The target is a four-helix bundle protein from Cytophaga: MMSSFLEIKHFNQTTVKYSVERFVVFLNDNNRTDLSERIDLLYKEVVQALYHAEIAKSNHEFRLNMLNASKQSKGLLNLIRFIKIYKIILVLEEDYKDFEELVNQIEQARRNIHKSARAFKSID

The starting binder is a nanobody: QVQLVESGGGVVQPGRSLRLSCAASGSISDNATLGWYRQAPGKQRELVASIISASGTANYADSVKGRFTISRDNSKNTMYLQMNSLKPEDTAVYYCYAVRIDLPPLYEFEVHQYWGQGTQVTVSS

Predicted starting complex, target first:
């Protein structure tokens, strides 16, 4: 099943948001605010990029913001992956899978932009 | 540079106790996680216990919960694993481990891991 932008937004705002908040609280409880602040920043950059893609006025603007969302979500996943692999602190498997799925959904949507990204028209 | 040196391994009978020590030869930052891994013959290395330097929170493998206790003595730059009620399945080489992650700007990071050379623990009658 191909992911739509609405599905990505819904998944991000419900499932991924909860996973991030739970992990940030856990990190803060363990005095690892260095990690929690970086994770919160990366997540907020994903949210911002998806929002700007939502309100984009051109295919070019949409593509740029989805590329940025892809970059930021991969950065988030890579940090969490290394924390998990090297056992720096416990990472719940279900939370890790949520981050992995977000990246996958954004990548699928970004790759499909060239096939179906003709919804925006120039006002010029 | 950090070097980790284990001591305290040996041969013991089932039901007895051992205490492993891990001395660090360099500065270990508060952003580190310390721990013990073990590797039995023919098996993959597994995490036994870990402790978060910043909080002192410990985590244990299910197979050792209630029997093993990890602790630190920051004044001696030393970590310990108290192993009680030892079983034959605890026989393994035990490795001291430390890891930290550096978070420079630009959303990059570096992982630094340190391993001891291992100490043998053998539990047999």
């Amino acid at each position: 099943m191909m992911s739509s932008f609405l599905e990505i937004k819904h998944f991000n705002q419900t499932t991924v948001k909860y996973s991030v908040e739970r992990f940030v609280v856990f990190l803060n409880d363990n005095n690892r605010t260095d990690l929690s602040e970086r994770i919160d920043l990366l997540y907020k950059e994903v949210v911002q990029a998806l929002y700007h893609a939502e309100i984009a006025k051109s295919n070019h603007e949409f593509r740029l913001n989805m590329l940025n969302a892809s970059k930021q979500s991969k950065g988030l996943l890579n940090l969490i992956r290394f924390i998990k692999i090297y056992k720096i602190i416990l990472v719940l498997e279900e939370d890790y899978k949520d981050f992995e799925e977000l990246v996958n959904q954004i990548e699928q949507a970004r790759r499909n932009i060239h096939k179906s990204a003709r919804a925006f028209k120039s006002i010029d | 540079q950090v070097q980790l040196v284990e001591s305290g391994g040996g041969v013991v009978q089932p039901g007895r106790s051992l205490r492993l020590s891990c001395a660090a030869s360099g500065s270990i930052s508060d952003n580190a996680t310390l721990g013990w891994y073990r590797q039995a013959p023919g098996k993959q290395r597994e995490l036994v216990a870990s402790i978060i330097s910043a909080s002192g929170t410990a985590n244990y493998a299910d197979s050792v919960k209630g029997r093993f206790t990890i602790s630190r003595d920051n004044s001696k730059n030393t970590m310990y694993l108290q192993m009680n009620s030892l079983k034959p399945e605890d026989t393994a080489v035990y490795y001291c481990y430390a890891v930290r992650i550096d978070l420079p700007p630009l959303y990059e990071f570096e992982v630094h891991q340190y391993w001891g050379q291992g100490t043998q623990v053998t539990v047999s009658s």

The site spans helices and adjoining loops of the target. The nanobody's CDR1 and CDR2 meet target loop residues Asn30 to Arg32, Ile88 and Ile89, while CDR3 covers a helical surface that includes target Leu35, Arg38, Leu79, Phe82 and Tyr86. Numbering is sequential along each chain, with no antibody scheme.

Every structure and binding effect here is a computational prediction, not a measurement. Each variant mutates the best nanobody so far, the incumbent.

## Variant 1: Ile52Val, Tyr97Ala, Ile101Leu

Binder Ile52 touches target Asn30 and Ile89, Tyr97 hydrogen-bonds to the backbone of target Tyr86, and Ile101 rests against target Ile88. Grafting these mutations onto the starting design greatly loosens its predicted grip. No reliable bound arrangement emerges, so the damage cannot be traced to one change.

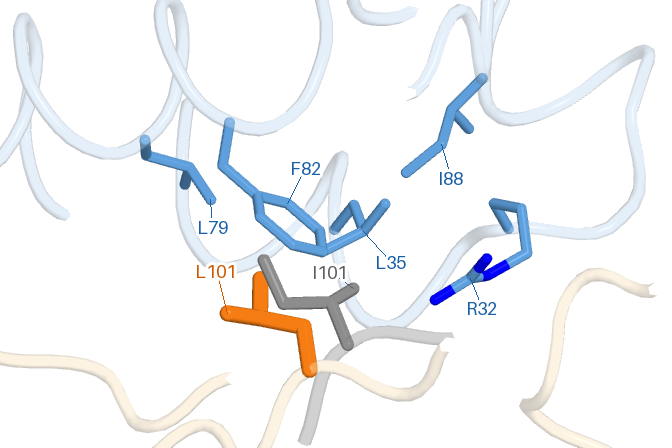
Ile101Leu near target Leu35, Phe82 and Ile88, with the old side chain gray, the new one orange and target residues blue. In every panel, a dashed line is a polar contact in that particular model; the text counts only contacts that most of the models share.

## Variant 2: Val99Thr

Binder Val99 sits against target Ile88. When Val99Thr is modeled, the complex is severely destabilized and its geometry becomes uncertain. Threonine has nearly valine's shape, so the likely cost is putting a hydroxyl against a hydrophobic side chain.

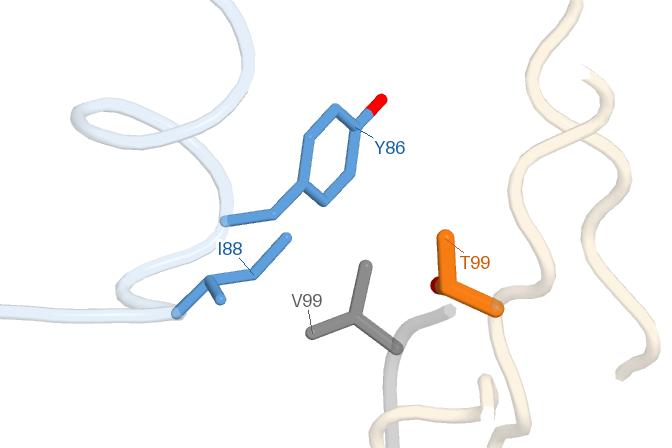
Val99Thr beside target Tyr86 and Ile88.

## Variant 3: Phe109Pro

In CDR3, Phe109 lies across target Asn78, Leu79 and Phe82. The Phe109Pro variant is predicted to lose affinity. Proline reaches only Leu79, and elsewhere binder Thr33 loses its hydrogen bond to target Ile88 while Ile52 parts from target Ile89. Removing the broad ring seems to shift the whole binder.

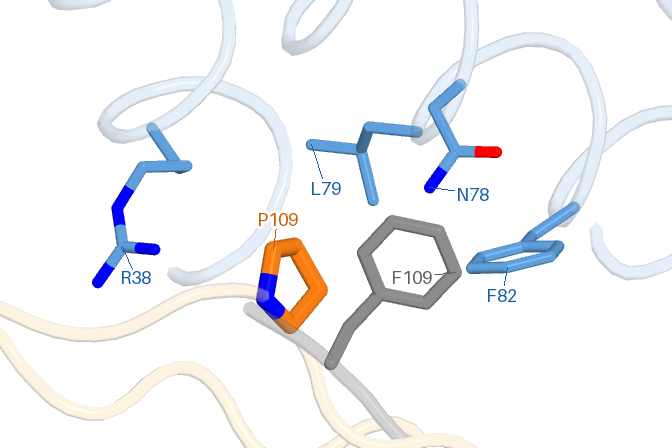
Phe109Pro with target Asn78, Leu79 and Phe82.

## Variant 4: Thr33Val

Thr33, in CDR1, touches target Ile88 and hydrogen-bonds to its backbone. Judging by the prediction, the Thr33Val variant probably binds far less strongly, and it cannot be placed reliably. Valine keeps the shape but lacks the hydroxyl, which suggests that the hydrogen bond matters.

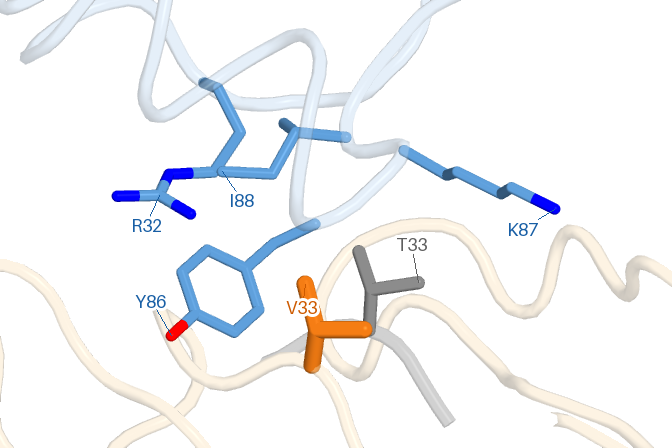
Thr33Val near target Arg32, Lys87 and Ile88.

## Variant 5: Leu103Tyr, Glu108Trp, Phe109Val, Gln113Met

Binder Leu103 touches target Asp34, Leu35 and Arg38, and its backbone, like Glu108's, hydrogen-bonds to that arginine. Phe109 covers the patch around target Leu79, and Gln113 meets target Tyr86. Adding these CDR3 mutations sharply weakens the incumbent's computed hold. With no trustworthy complex to inspect, their effects cannot be separated.

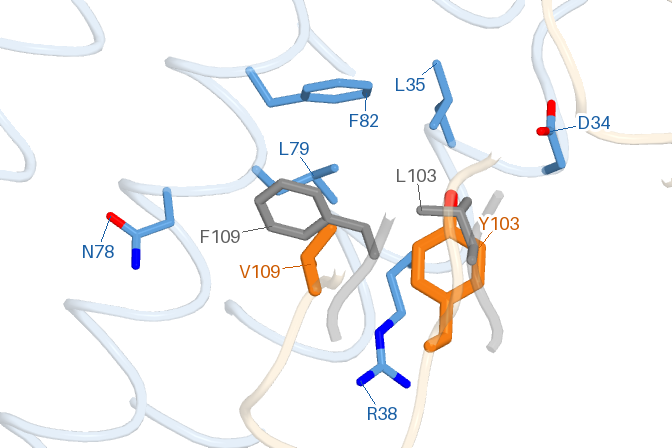
Leu103Tyr and Phe109Val with target Leu35, Arg38, Leu79 and Phe82.

## Variant 6: Asp30Ser, Ala54Ser, Leu103Met, Phe109Pro

Binder Asp30 has no lasting contact, Ala54 touches target Asn31 and hydrogen-bonds to it through its own backbone, and Leu103 and Phe109 lie on the target's helices. When this set is modeled, the complex is strongly destabilized and poorly defined. Phe109Pro is a suspect, having already hurt alone.

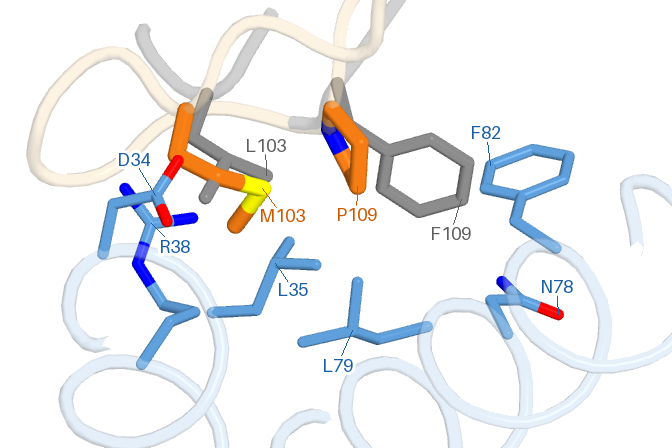
Leu103Met and Phe109Pro among target Leu35, Arg38, Leu79 and Phe82.

## Variant 7: Tyr97Phe, Tyr107Thr, Phe109Leu

Binder Tyr97 bonds to the backbone of target Tyr86, Tyr107 grazes target Arg38, and Phe109 spans target Asn78, Leu79 and Phe82. This variant is expected to lose much of its affinity, and no clear binding mode appears. The lost hydroxyl at 97 or either lost ring could be responsible.

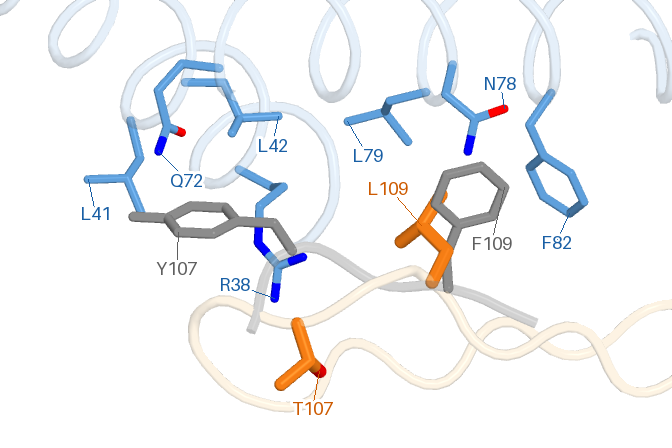
Phe109Leu and Tyr107Thr with target Arg38, Leu42, Leu79 and Phe82.

## Variant 8: Leu103Phe, Phe109Pro, Val111Pro

Binder Leu103 and Phe109 sit by target Leu35 and Leu79 respectively, and Val111 touches target Phe82 and Tyr86. As modeled, the variant probably binds much more weakly, with no dependable placement. The new prolines may distort CDR3, compounding the loss of the ring at 109.

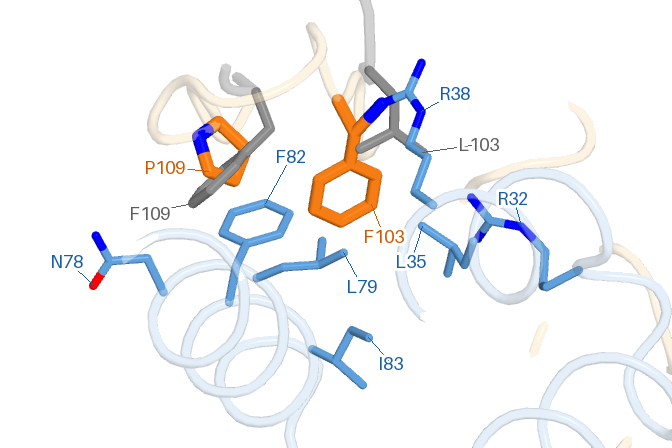
Leu103Phe and Phe109Pro near target Leu35, Leu79 and Phe82.

## Variant 9: Ile52Leu, Ala54Ser, Arg100Tyr

In CDR2, Ile52 contacts target Asn30 and Ile89, and Ala54 contacts target Asn31. Arg100, in CDR3, has no steady partner. Grafting these mutations onto the incumbent, still the starting design, improves its predicted grip, and all are carried forward.

Leu52 keeps the same neighbors, and Tyr100 makes no lasting contact. Ser54 adds a hydrogen bond to the backbone of target Asn30 and touches target Arg32, while binder Asn31 gains a hydrogen bond to target Asp34. A richer polar network is a plausible cause, though no mutation is tested alone.

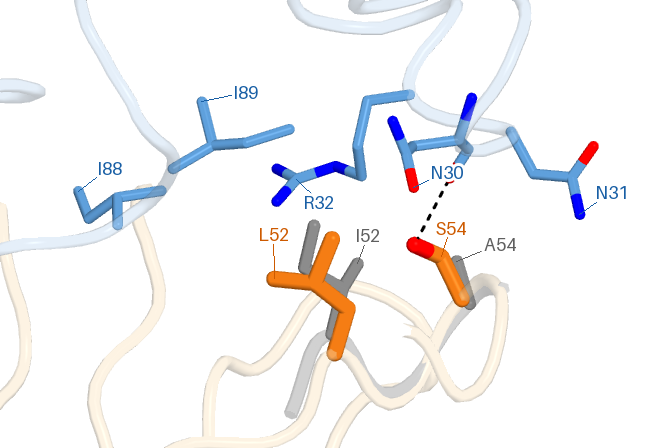
Ala54Ser and Ile52Leu with target Asn30, Asn31, Arg32 and Ile89.

## Variant 10: Leu52Ile, Ser53Ala, Leu103Phe, Glu110Lys

Binder Leu52 touches target Asn30 and Ile89, and Leu103 engages target Asp34, Leu35 and Arg38. Ser53 and Glu110 make no steady contact. Modeling these mutations destabilizes the complex badly, leaving no credible arrangement. Every variant with an aromatic at 103 has fared poorly, hinting at crowding, but always alongside other changes.

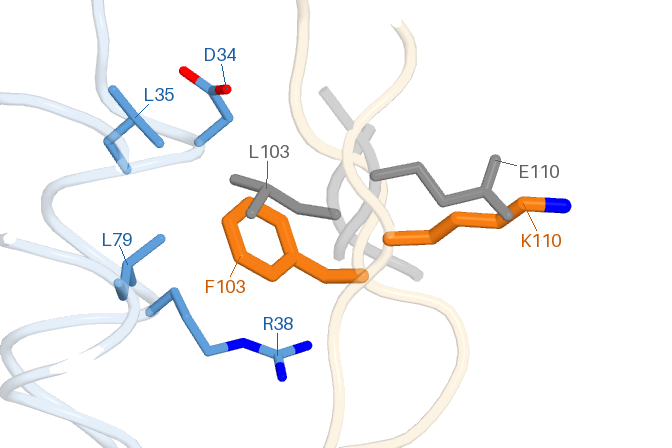
Leu103Phe and Glu110Lys with target Asp34, Leu35 and Arg38.

## Variant 11: Tyr97Trp

At the base of CDR3, Tyr97 hydrogen-bonds to the backbone of target Tyr86. The Tyr97Trp variant is predicted to lose affinity. Tryptophan leans on Tyr86 without that bond. Binder Val99 gains contact with target Tyr86, Leu52 moves from target Ile89 to Ile88, and Thr33 lets go of Ile88 entirely. In this background, the larger ring appears to disturb the fit around that loop.

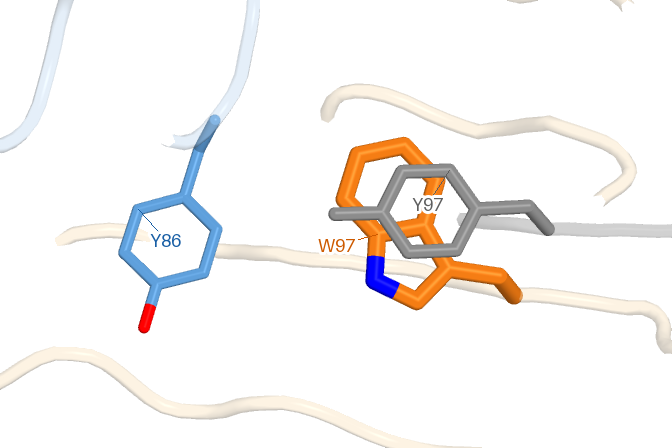
Tyr97Trp beside target Tyr86.

## Variant 12: Tyr97Gly, Leu106Val, Val111Asp

Binder Tyr97 bonds to target Tyr86, Leu106's backbone bonds to target Arg38, and Val111 rests against target Phe82 and Tyr86. The prediction is that this variant probably binds far less strongly, and its position is unresolved. A charge against aromatic rings and a gap at 97 are both plausible costs.

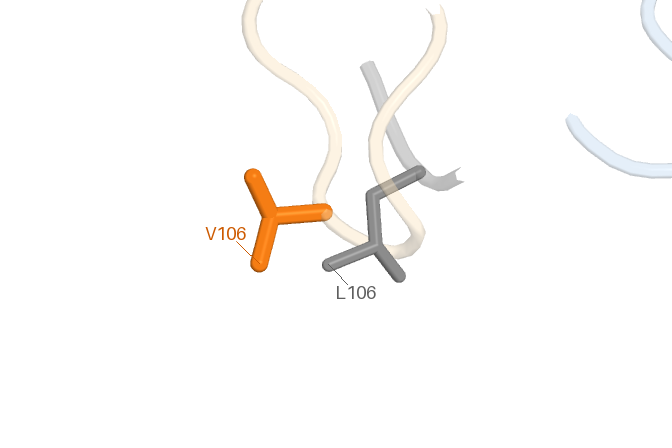
Leu106Val, with no target residue close enough to draw.

## Variant 13: Pro105Gly

Pro105, midway along CDR3, only brushes target Arg38. Introducing Pro105Gly tightens the computed grip, and this variant becomes the incumbent.

The backbone of Gly105 now hydrogen-bonds to target Arg38, while that of Pro104 no longer does. Binder Leu106 gains target Leu41 and Leu42, and Tyr107 reaches target Gly75, although Leu103 leaves target Asp34 and Leu35. Glycine's flexibility probably lets the loop settle better against the helices.

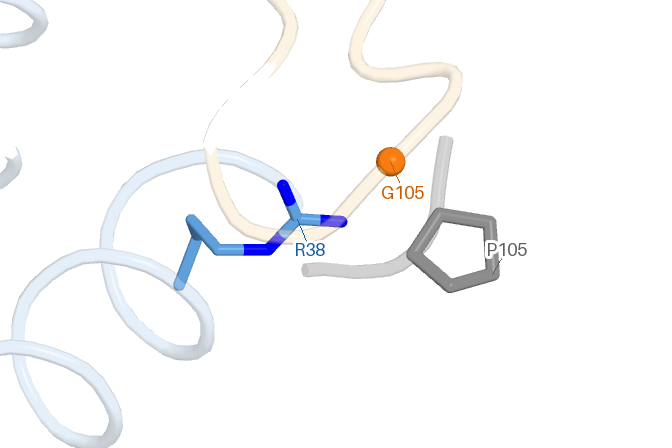
Pro105Gly next to target Arg38.

## Variant 14: Leu103Met, Val111Pro, Gln113Lys

Binder Leu103 now touches and hydrogen-bonds to target Arg38, while Val111 and Gln113 meet target Tyr86. When these mutations are modeled, the complex is destabilized.

Met103 adds target Asp34, Leu35 and Leu79, Pro111 adds target Phe82, and Lys113 keeps Tyr86, while framework Leu47 loses target Lys87. These contacts, mostly gains, do not explain the result.

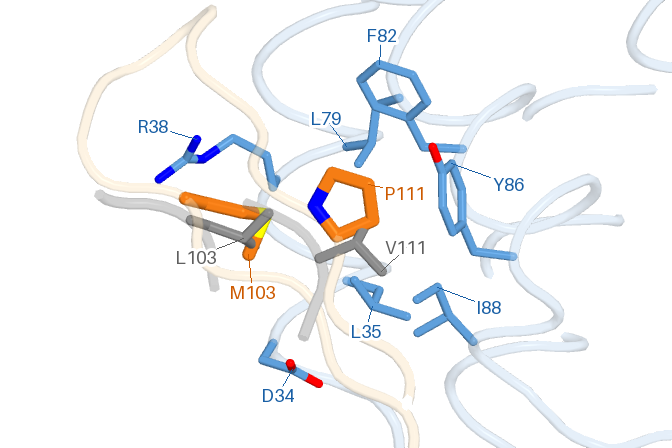
Leu103Met and Val111Pro with target Leu35, Arg38, Phe82 and Tyr86.

## Variant 15: Asp30Ser, Tyr97Trp, Pro104Leu, Tyr107Arg

Binder Asp30 and Pro104 have no steady contacts, Tyr97 bonds to target Tyr86, and Tyr107 touches target Leu42, Gln72 and Gly75. This variant is expected to gain affinity, and it replaces the incumbent.

Arg107 hydrogen-bonds to target Gln72 and lies against Gly75 and Lys71, despite the lysine's like charge. Trp97 touches target Lys87, while Ser30 and Leu104 make no lasting contact. Unlike in variant 11, binder Thr33 keeps its bond, so tryptophan's effect may depend on context. The new hydrogen bond or a freer loop could help, but neither is isolated.

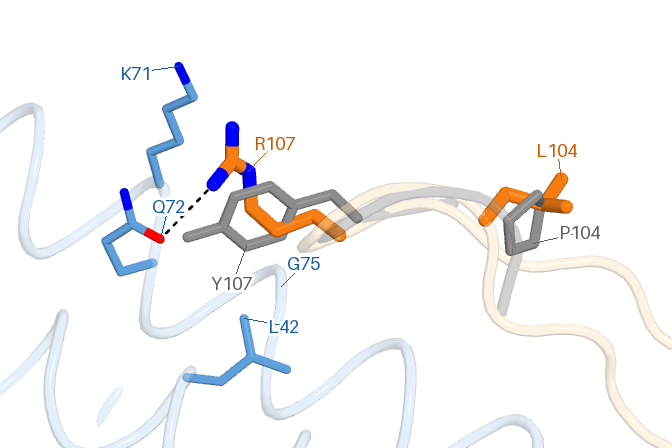
Tyr107Arg and Pro104Leu with target Leu42, Lys71, Gln72 and Gly75.

## Variant 16: Ser54Tyr, Ser55Gly, Val99Ile, Ile101Arg

Binder Ser54 and Ser55 hydrogen-bond to target Asn30, while Val99 and Ile101 press against target Ile88. By the computed result, this variant probably binds much less strongly, and no convincing complex forms. Losing the serines' bonds and bringing charge beside Ile88 may both contribute.

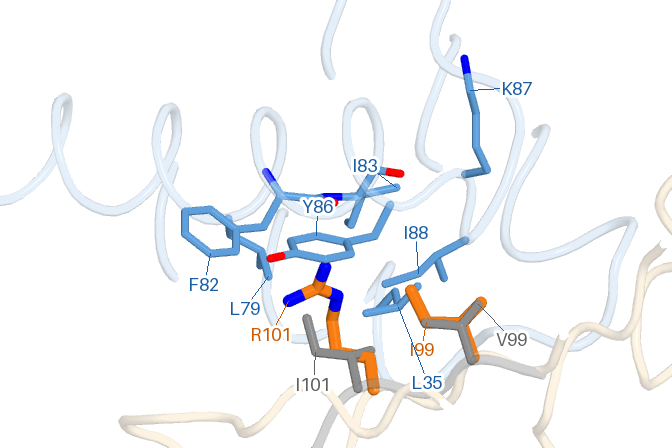
Ile101Arg and Val99Ile laid onto the earlier design's pose, near target Leu35, Phe82 and Ile88.

## Variant 17: Phe109Ile

Binder Phe109 still covers target Asn78, Leu79 and Phe82. Grafting Phe109Ile onto the incumbent greatly loosens its predicted grip. Isoleucine keeps Leu79 and Phe82 but, like proline, misses Asn78. The patch seems to prefer a broad, flat ring, though the lost contact alone hardly explains so large a drop.

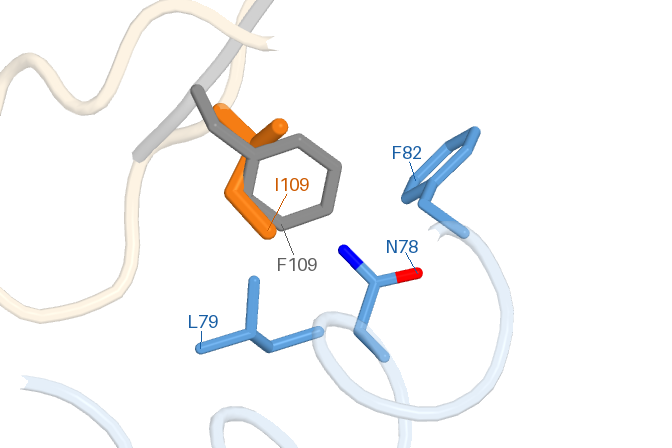
Phe109Ile with target Asn78, Leu79 and Phe82.

## What this target wants

The best design is variant 15, predicted to bind far better than the start: QVQLVESGGGVVQPGRSLRLSCAASGSISSNATLGWYRQAPGKQRELVASILSSSGTANYADSVKGRFTISRDNSKNTMYLQMNSLKPEDTAVYYCWAVYIDLLGLREFEVHQYWGQGTQVTVSS

It carries Asp30Ser, Ile52Leu, Ala54Ser, Tyr97Trp, Arg100Tyr, Pro104Leu, Pro105Gly and Tyr107Arg.

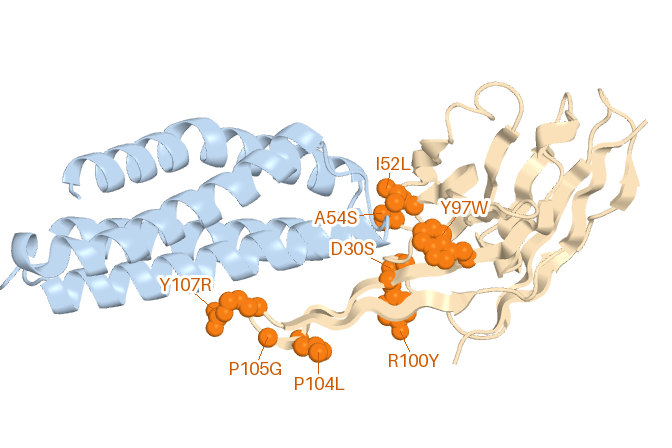
The final complex, with the target pale blue, the binder pale orange and side chains that differ from the start as orange spheres.

The clearest lessons come from single mutations. Around target Ile88, the predictions favor a hydroxyl at binder position 33 to bond with the backbone and a nonpolar valine at 99 against the side chain. On the helices, they favor phenylalanine at 109 over target Asn78, Leu79 and Phe82. They also favor glycine at 105, with the CDR3 backbone bonding to target Arg38 and Leu106 reaching target Leu41 and Leu42.

With less certainty, they favor small hydroxyl-bearing residues at binder positions 54, 55 and 57 around target Asn30, aliphatic side chains at 52, 101, 103 and 111, and a hydrogen-bonding partner for target Gln72 at 107. Position 97 takes tyrosine, or tryptophan in a suitable background.

The predictions argue against removing the hydroxyl at 33, adding one at 99 or giving up the ring at 109. Aromatics at 103, charge at 101 or 111, and proline at 111 also look risky, though each was tried only in combination.